The target was a DSBA-like thioredoxin domain-containing protein from Providencia.

Target sequence: MSKTTLHYIYDPLCGWCYAASPLIEIADAHPNIELVLHGGGMLAGESRLHMNAQFREHIKQSDKRITAMTGQVFGDDYLKMLEEPDLVLDSAPPLQAILAAEKEQKALTMLRTLQHAHYVLGLHVNDPLVLAQLAQDIGLDEMQYQKNYAHFQGAALDEHIGYSRQLLTQSGASGFPTLLVEQPDHWSRIPLQNYLGDSEKWHRFLETLIAKNN

Starting binder sequence: SNNALALLNFVEFHGPFEDREELVEFLAKYMFEEGPRVLAEAVGDPELTPEGLRRFLMRNRDRFERMGFDEEELEELIEKTWRRIEELQEEARR

Predicted starting complex, target first:
Amino acid sequence: MSKTTLHYIYDPLCGWCYAASPLIEIADAHPNIELVLHGGGMLAGESRLHMNAQFREHIKQSDKRITAMTGQVFGDDYLKMLEEPDLVLDSAPPLQAILAAEKEQKALTMLRTLQHAHYVLGLHVNDPLVLAQLAQDIGLDEMQYQKNYAHFQGAALDEHIGYSRQLLTQSGASGFPTLLVEQPDHWSRIPLQNYLGDSEKWHRFLETLIAKNN
Amino acid sequence: SNNALALLNFVEFHGPFEDREELVEFLAKYMFEEGPRVLAEAVGDPELTPEGLRRFLMRNRDRFERMGFDEEELEELIEKTWRRIEELQEEARR
Repeated sequence: MSKTTLHYIYDPLCGWCYAASPLIEIADAHPNIELVLHGGGMLAGESRLHMNAQFREHIKQSDKRITAMTGQVFGDDYLKMLEEPDLVLDSAPPLQAILAAEKEQKALTMLRTLQHAHYVLGLHVNDPLVLAQLAQDIGLDEMQYQKNYAHFQGAALDEHIGYSRQLLTQSGASGFPTLLVEQPDHWSRIPLQNYLGDSEKWHRFLETLIAKNN
Repeated sequence: SNNALALLNFVEFHGPFEDREELVEFLAKYMFEEGPRVLAEAVGDPELTPEGLRRFLMRNRDRFERMGFDEEELEELIEKTWRRIEELQEEARR
């Protein structure tokens, strides 16, 4: 039995990726779908976000639109964290953690846990101690996790981000989240926006997609 | 700190903006507050002028093309953003 391979180009600190997470979870749970994660590094390294009033205002407005469309929760402690005058949002440590978890086949589990920690609990997910606790919470081996986390520092992380950005560019999509269906001669873009907040429509689409690729 | 890169990354990846007018408002407010730092980094001249804004955005047109702007649409974005900056400057003088 062949599986349909989907490629998810995302960032752990992208609010619209948090909006899409219920759809991604449904796809991952499907026995005939293989989901591959590609971290875009939206806020990684030199691109890390030093919060200011303009960025904060836009993020808050986007978060309200996400809740309106999807019902996703933004917790009180997250809203409090956004008001910190020296807040830095950095995608690199969360991506290292997701890649470390991927070595134990828990990449999406780690992403979900990270998104909850950030958007609901207001934890600083650029803190390696926070990330290590999340890894422990989802059952990763502590010694193996720390080894893998360290491995994805620097060049290994940069290679991963570079590939993700290359896929994004080749797909013709403009940002995150982007979901692609792997096909023999070209990859097709799934318009995730059309399904946000509508899991029933999403289930039907996935069944049609799987039937077509069999 | 790299204010120019941070702004470009935010605009390209922290989307979608609801429409082009929301993007204009965001860029204008940001350039009104942080424009000198952005322009010093991006074009080597901190003075907030229509020519400086144009040079900054046109030097980064590949990002805007990835966001779906053709050349005419980018020119329109530049013009509308500058007009909004002028309004903000006028409002601040009162």

All structures and outcomes here came from computational prediction, and none was measured in an assay.

## Step 1: A4G and H14Y

Both mutations lay in the binder's first helix, where Ala4 made no lasting target contact and His14 rested against target Met42 and Ile59. The variant kept about the same predicted affinity, so the starting design remained the baseline. Tyr14 reached the same two residues and Gly4 stayed out of contact, suggesting that either ring could serve at position 14.

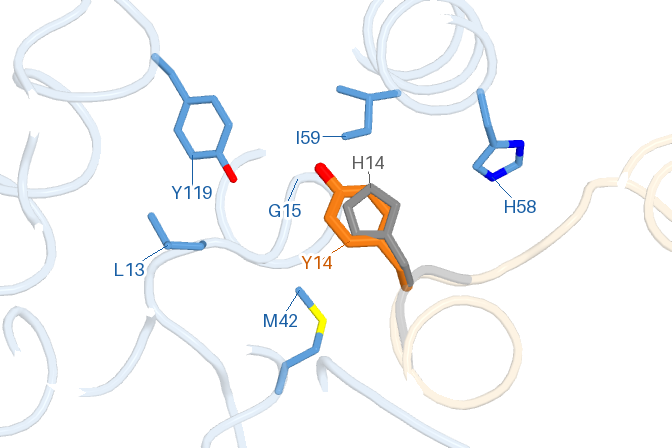
H14Y, with the old side chain in gray, the new one in orange, and target residues including Met42, His58 and Ile59 in blue. Dashes in these pictures mark polar contacts in a single prediction; the discussion ignores those that don't recur across predictions.

## Step 2: F10S

Binder Phe10, in the first helix, sat among target Leu49, Phe55, His58 and Ile59. Compared with the baseline, F10S was predicted to reduce affinity, and it was dropped. Ser10 touched only Phe55. A small polar side chain probably could not fill the largely hydrophobic space that the phenyl ring had occupied.

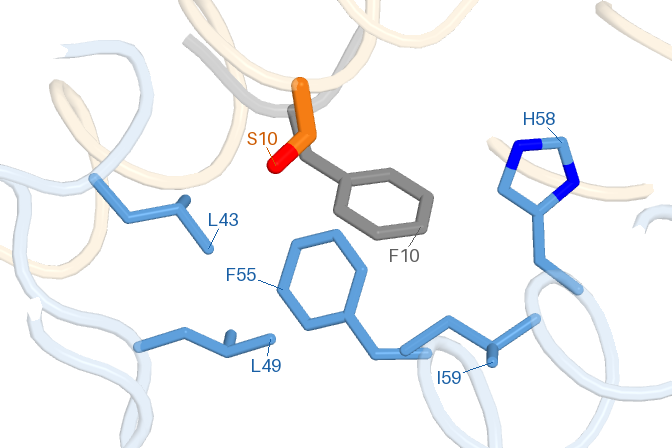
F10S beside target Leu49, Phe55, His58 and Ile59.

## Step 3: Y30M

In the binder's second helix, Tyr30 lay against target Gln54 and Phe55. With Y30M included, the binder was expected to outbind the baseline by a wide margin, and it became the new baseline.

Met30 kept both neighbours, while binder Asn3 gained contact with target His50 and Phe55, including a hydrogen bond to the His50 backbone. Some packing by binder Asn9, His14 and Pro16 was lost. The site may have preferred a nonpolar side chain without tyrosine's hydroxyl, although the local contacts did not explain so large a gain.

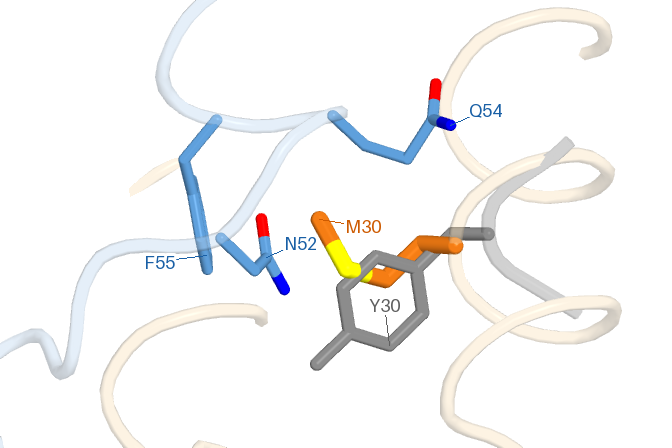
Y30M beside target Asn52, Gln54 and Phe55.

## Step 4: E22A and E33A

Two glutamates in the binder's second helix became alanine. Glu22 had formed a salt bridge with target Arg65, and Glu33 had leaned on target Gln54. Predicted affinity held steady, and the baseline was retained. The salt bridge disappeared, and Ala33 only grazed Gln54. Neither interaction seemed essential, perhaps because water competes well for polar groups at a protein surface.

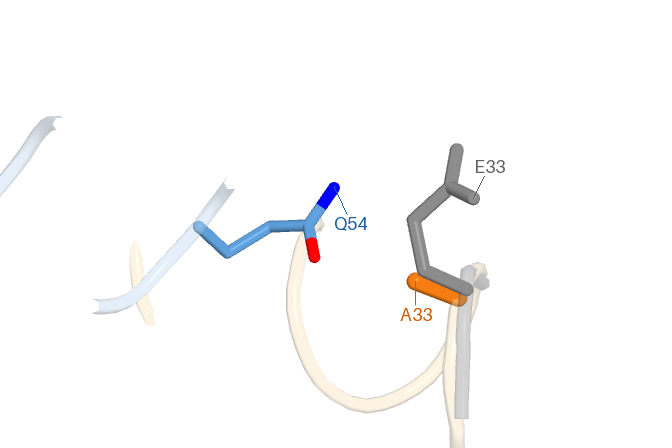
E33A beside target Gln54.

## Step 5: F13V

Phe13, in the binder's first helix, contacted target Met42, Arg165, Leu168, Gly175 and Phe176, and shared a backbone hydrogen bond with Phe176. The F13V variant suffered a large loss of predicted affinity and was rejected. Val13 reached only Met42 and Phe176, and the hydrogen bond was gone. The larger ring probably both spanned this patch and held the two backbones in position to pair.

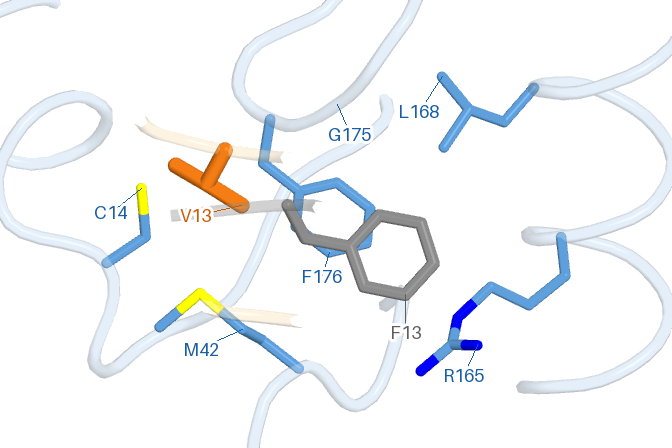
F13V among target Met42, Arg165, Leu168, Gly175 and Phe176.

## Step 6: N2Q and L5V

Binder Asn2, in the N-terminal loop, brushed target His50, while Leu5 in the first helix lay across target Glu46 and Ser47. Relative to the baseline, the pair of mutations was predicted to lower affinity and was not kept.

Gln2 lightly touched Glu46, and the shorter Val5 retained only Ser47. Binder Asn3 also lost its hold on target His50 and Phe55. A loosened N-terminus was a plausible cause, but neither mutation could be singled out.

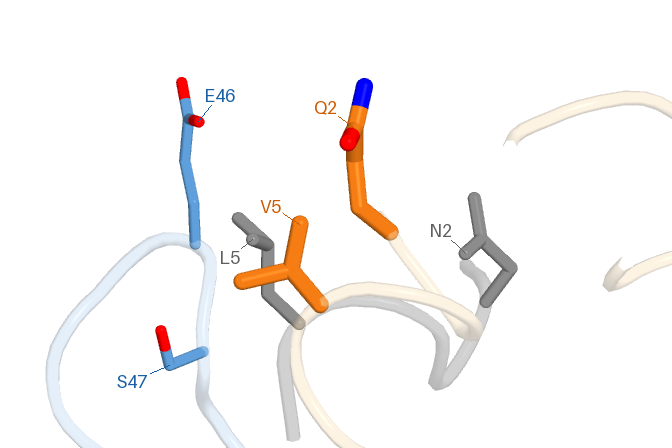
L5V and N2Q near target Glu46 and Ser47.

## Step 7: L5R and A6W

These neighbouring mutations in the binder's first helix replaced Leu5, which touched target Glu46 and Ser47, and Ala6, which touched target Leu49. With both present, the binder was predicted to fall far short of the baseline, which stayed in place.

Arg5 formed a salt bridge with Glu46, and Trp6 met target Ser47 and Phe55, but binder Asn3 again lost target His50 and Phe55. The bulky indole may have crowded the start of the helix out of position, although this step did not separate the two mutations.

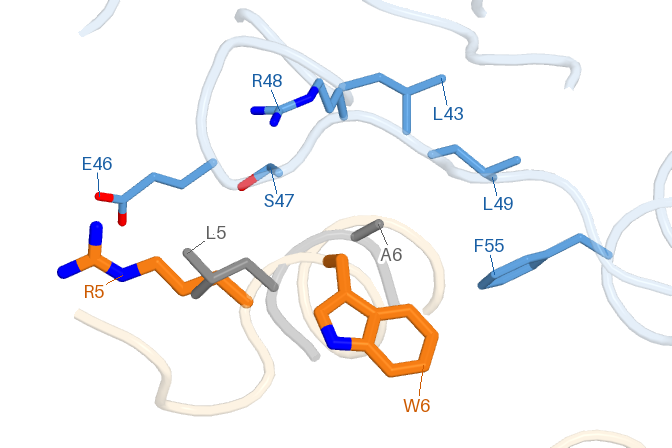
A6W and L5R near target Glu46, Ser47, Leu49 and Phe55.

## Step 8: N3L and N9E

In the binder's first helix, Asn3 touched target His50 and Phe55 and hydrogen-bonded to the His50 backbone. Binder Asn9 hydrogen-bonded to target Ser47 and the backbone of Met42. When both were replaced, predicted affinity rose, and the variant became the baseline.

Leu3 rested on Phe55, while Glu9 touched Ser47 and formed a salt bridge with target Arg165. Binder Ser1 and Asn2 gained hydrogen bonds to target His50 and Glu46, respectively, although binder Phe13 lost its backbone bond. The gain could have come from nonpolar packing, the charge pair or a better seated N-terminus.

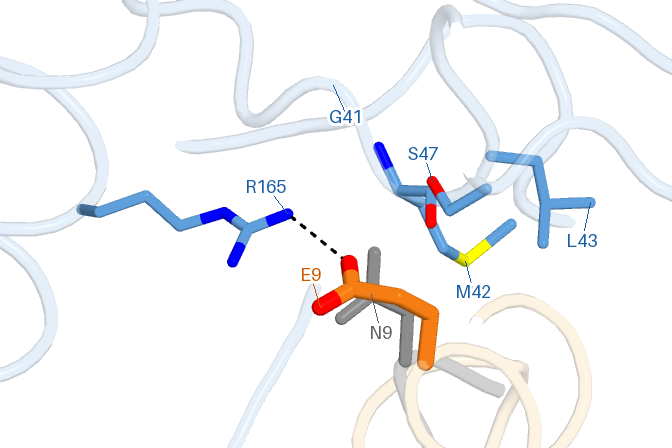
N9E near target Met42, Ser47 and Arg165.

## Step 9: L5R

Binder Leu5, still against target Glu46 and Ser47, was now changed to arginine alone. The L5R variant roughly kept its predicted affinity and was not carried forward. Arg5 lay against Glu46, its long aliphatic stem perhaps standing in for leucine. This pointed to A6W as the likelier source of the loss in step 7, though the baseline had changed since then.

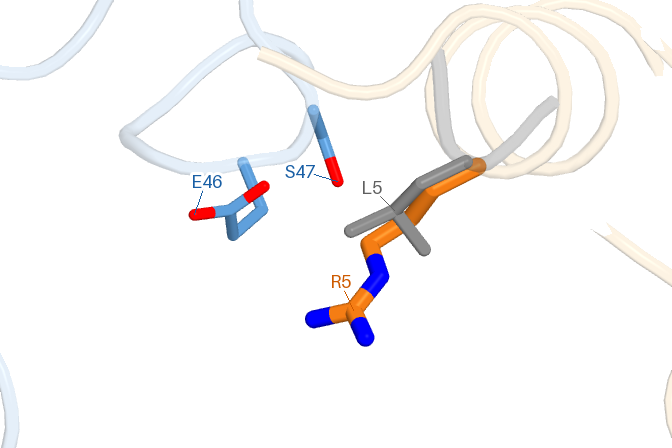
L5R beside target Glu46 and Ser47.

## Step 10: E33D and E34D

In the binder's second helix, Glu33 contacted target Gln54, and Glu34 just reached target Asn52. Shortening both to aspartate was predicted to preserve affinity, and the baseline stood. Asp33 hydrogen-bonded to Gln54, which binder Lys29 now also touched, and Asp34 remained at the fringe of Asn52. As in step 4, position 33 appeared tolerant of a shorter side chain.

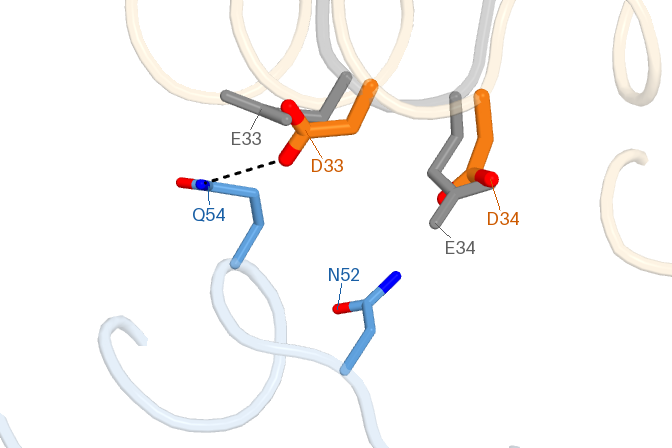
E33D and E34D near target Asn52 and Gln54.

## Step 11: E9I and F10M

Binder Glu9 touched target Ser47 and paired with target Arg165, while its helical neighbour Phe10 occupied the patch formed by target Leu49, Phe55, His58 and Ile59. Carrying both mutations, the binder was expected to underperform the baseline severely, and it was set aside.

The binder shifted on the target. Ile9 kept Ser47 but could not form the salt bridge, Met10 did not reach Ile59, and binder Ser1 and Asn2 lost their hydrogen bonds to the target. Poorer filling of the patch would agree with step 2, but either mutation could have contributed.

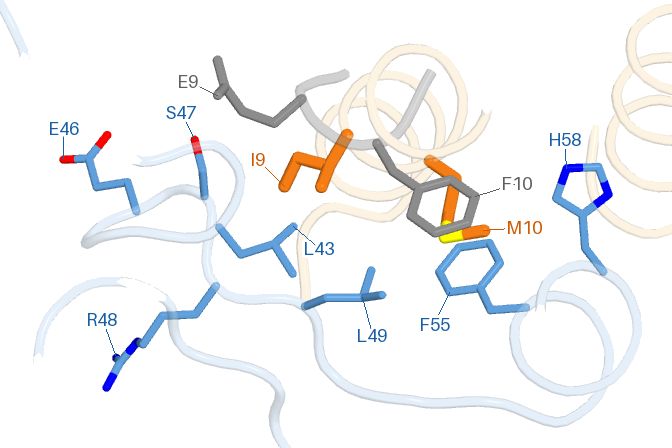
F10M and E9I near target Ser47, Leu49, Phe55 and His58.

## Step 12: E9N and P16G

Binder Glu9, the partner of target Ser47 and Arg165, was returned to asparagine. Pro16, which skimmed target Trp16 and Arg65 from the loop after the binder's first helix, became glycine. Through these changes the modelled affinity rose, giving a new baseline.

Asn9 recovered its hydrogen bonds to target Ser47 and the Met42 backbone, and the Gly16 backbone bonded to Arg65. Binder Phe13 regained target Leu168 and its backbone bond to target Phe176. Glycine may have freed the loop to approach Arg65, and asparagine may have helped to seat the helix, but their shares were not resolved.

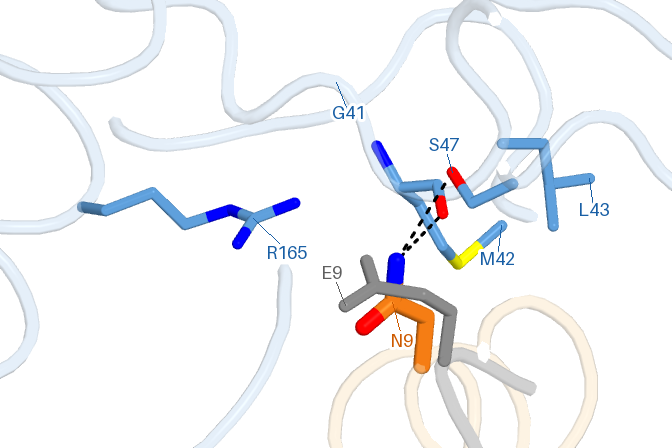
E9N near target Met42, Ser47 and Arg165.

## Step 13: L5N and F10D

Two nonpolar residues in the binder's first helix were made polar: Leu5, against target Glu46 and Ser47, and Phe10, against target Leu49, Phe55, His58 and Ile59. The variant lost a great deal of predicted affinity and was discarded.

The binder docked differently, with Asn5 making no stable contact and Asp10 hydrogen-bonding to target Trp16 and Ser62. The cost of burying a carboxylate in the hydrophobic patch probably disfavored the original arrangement, though L5N may have added to the loss.

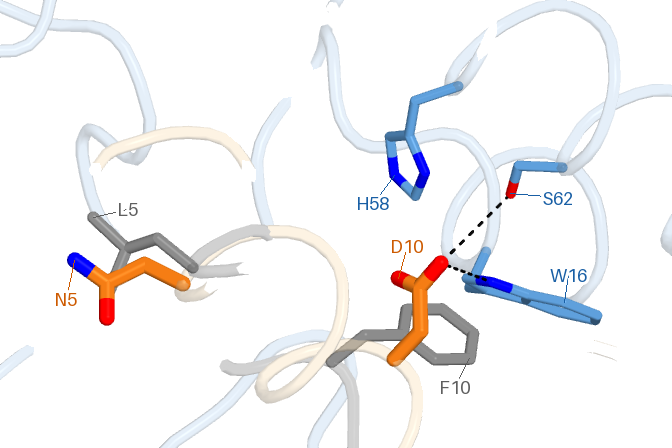
F10D and L5N with target Trp16, His58 and Ser62, the old binder superimposed on the new pose.

## Step 14: H14D and M30F

His14, ending the binder's first helix, touched target Cys14 and Met42, while Met30 in its second helix touched target Asn52, Gln54 and Phe55. Together the mutations were predicted to leave affinity near that of the baseline, which was retained.

Asp14 made only glancing contacts. Phe30 kept Gln54 and Phe55, while binder Leu3 and Leu7 lost touch with Phe55. Unless the two mutations offset each other, a ring was acceptable at position 30, consistent with the hydroxyl having been tyrosine's drawback.

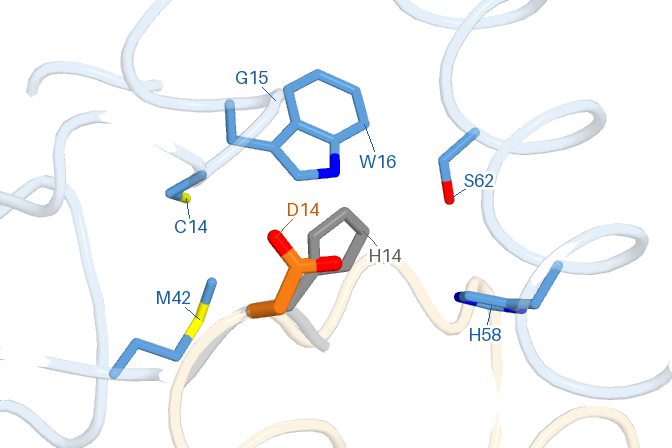
H14D near target Cys14, Gly15, Trp16 and Met42.

## Step 15: A6S and E12T

In the binder's first helix, Ala6 sat against target Ser47, and Glu12 made marginal contact with target Gly175. With both mutations included, predicted affinity tracked the baseline closely, and neither was adopted.

Ser6 hydrogen-bonded to the backbones of target Ser47 and Arg48, while Thr12 stayed peripheral. The new bonds may merely have replaced bonds to water, or been offset by repulsion as binder Arg63 came close to target Arg165.

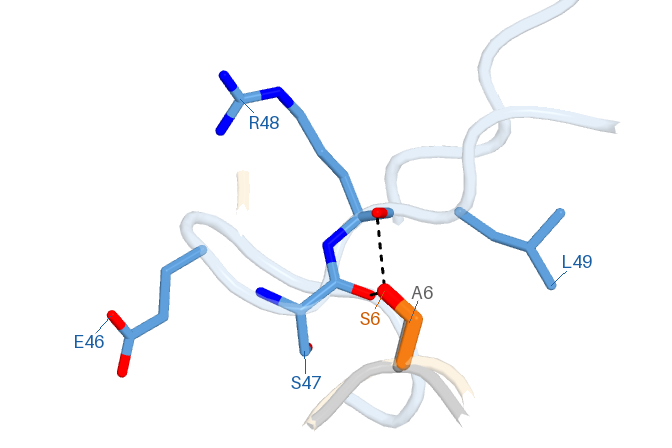
A6S beside target Glu46, Ser47, Arg48 and Leu49.

## The resulting design

The best design overall was the baseline from step 12. It differed from the start by N3L, P16G and Y30M, and its predicted binding was far better, with a confidently modelled interface.

Final binder sequence: SNLALALLNFVEFHGGFEDREELVEFLAKMMFEEGPRVLAEAVGDPELTPEGLRRFLMRNRDRFERMGFDEEELEELIEKTWRRIEELQEEARR

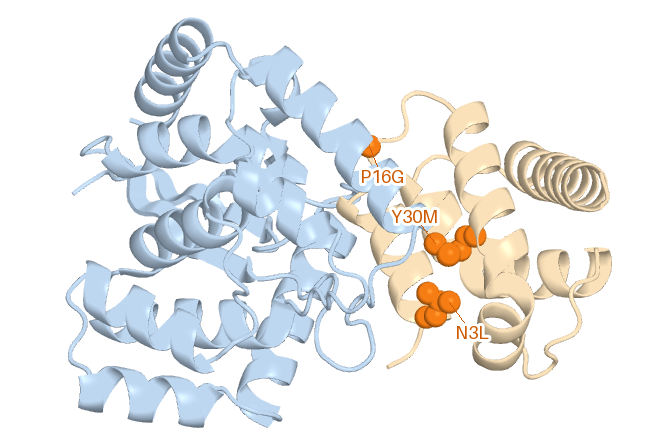
The final complex, with the target in pale blue, the binder in pale orange, and side chains that differ from the start as orange spheres.

The predictions favored two aromatic anchors on the binder's first helix: Phe10 against target Leu49, Phe55, His58 and Ile59, and Phe13 against the patch around target Met42 and Phe176. Binder Leu3, Leu7, Phe26 and Met30 completed a nonpolar cluster around target Phe55, with methionine strongly preferred to tyrosine at position 30. Binder Asn9 and Gly16, favored as a pair, supplied hydrogen bonds to target Met42, Ser47 and Arg65.

Binder position 6 appeared to suit a small residue, and position 5 accepted leucine or arginine. Positions 4, 12, 14, 22, 33 and 34 tolerated the replacements tried. The predictions argued against smaller or polar residues at position 10, a smaller residue at position 13 and, less certainly, bulk at position 6. In these models, an added salt bridge or hydrogen bond was no guarantee of tighter binding, and every variant that gave up either aromatic anchor fared worse.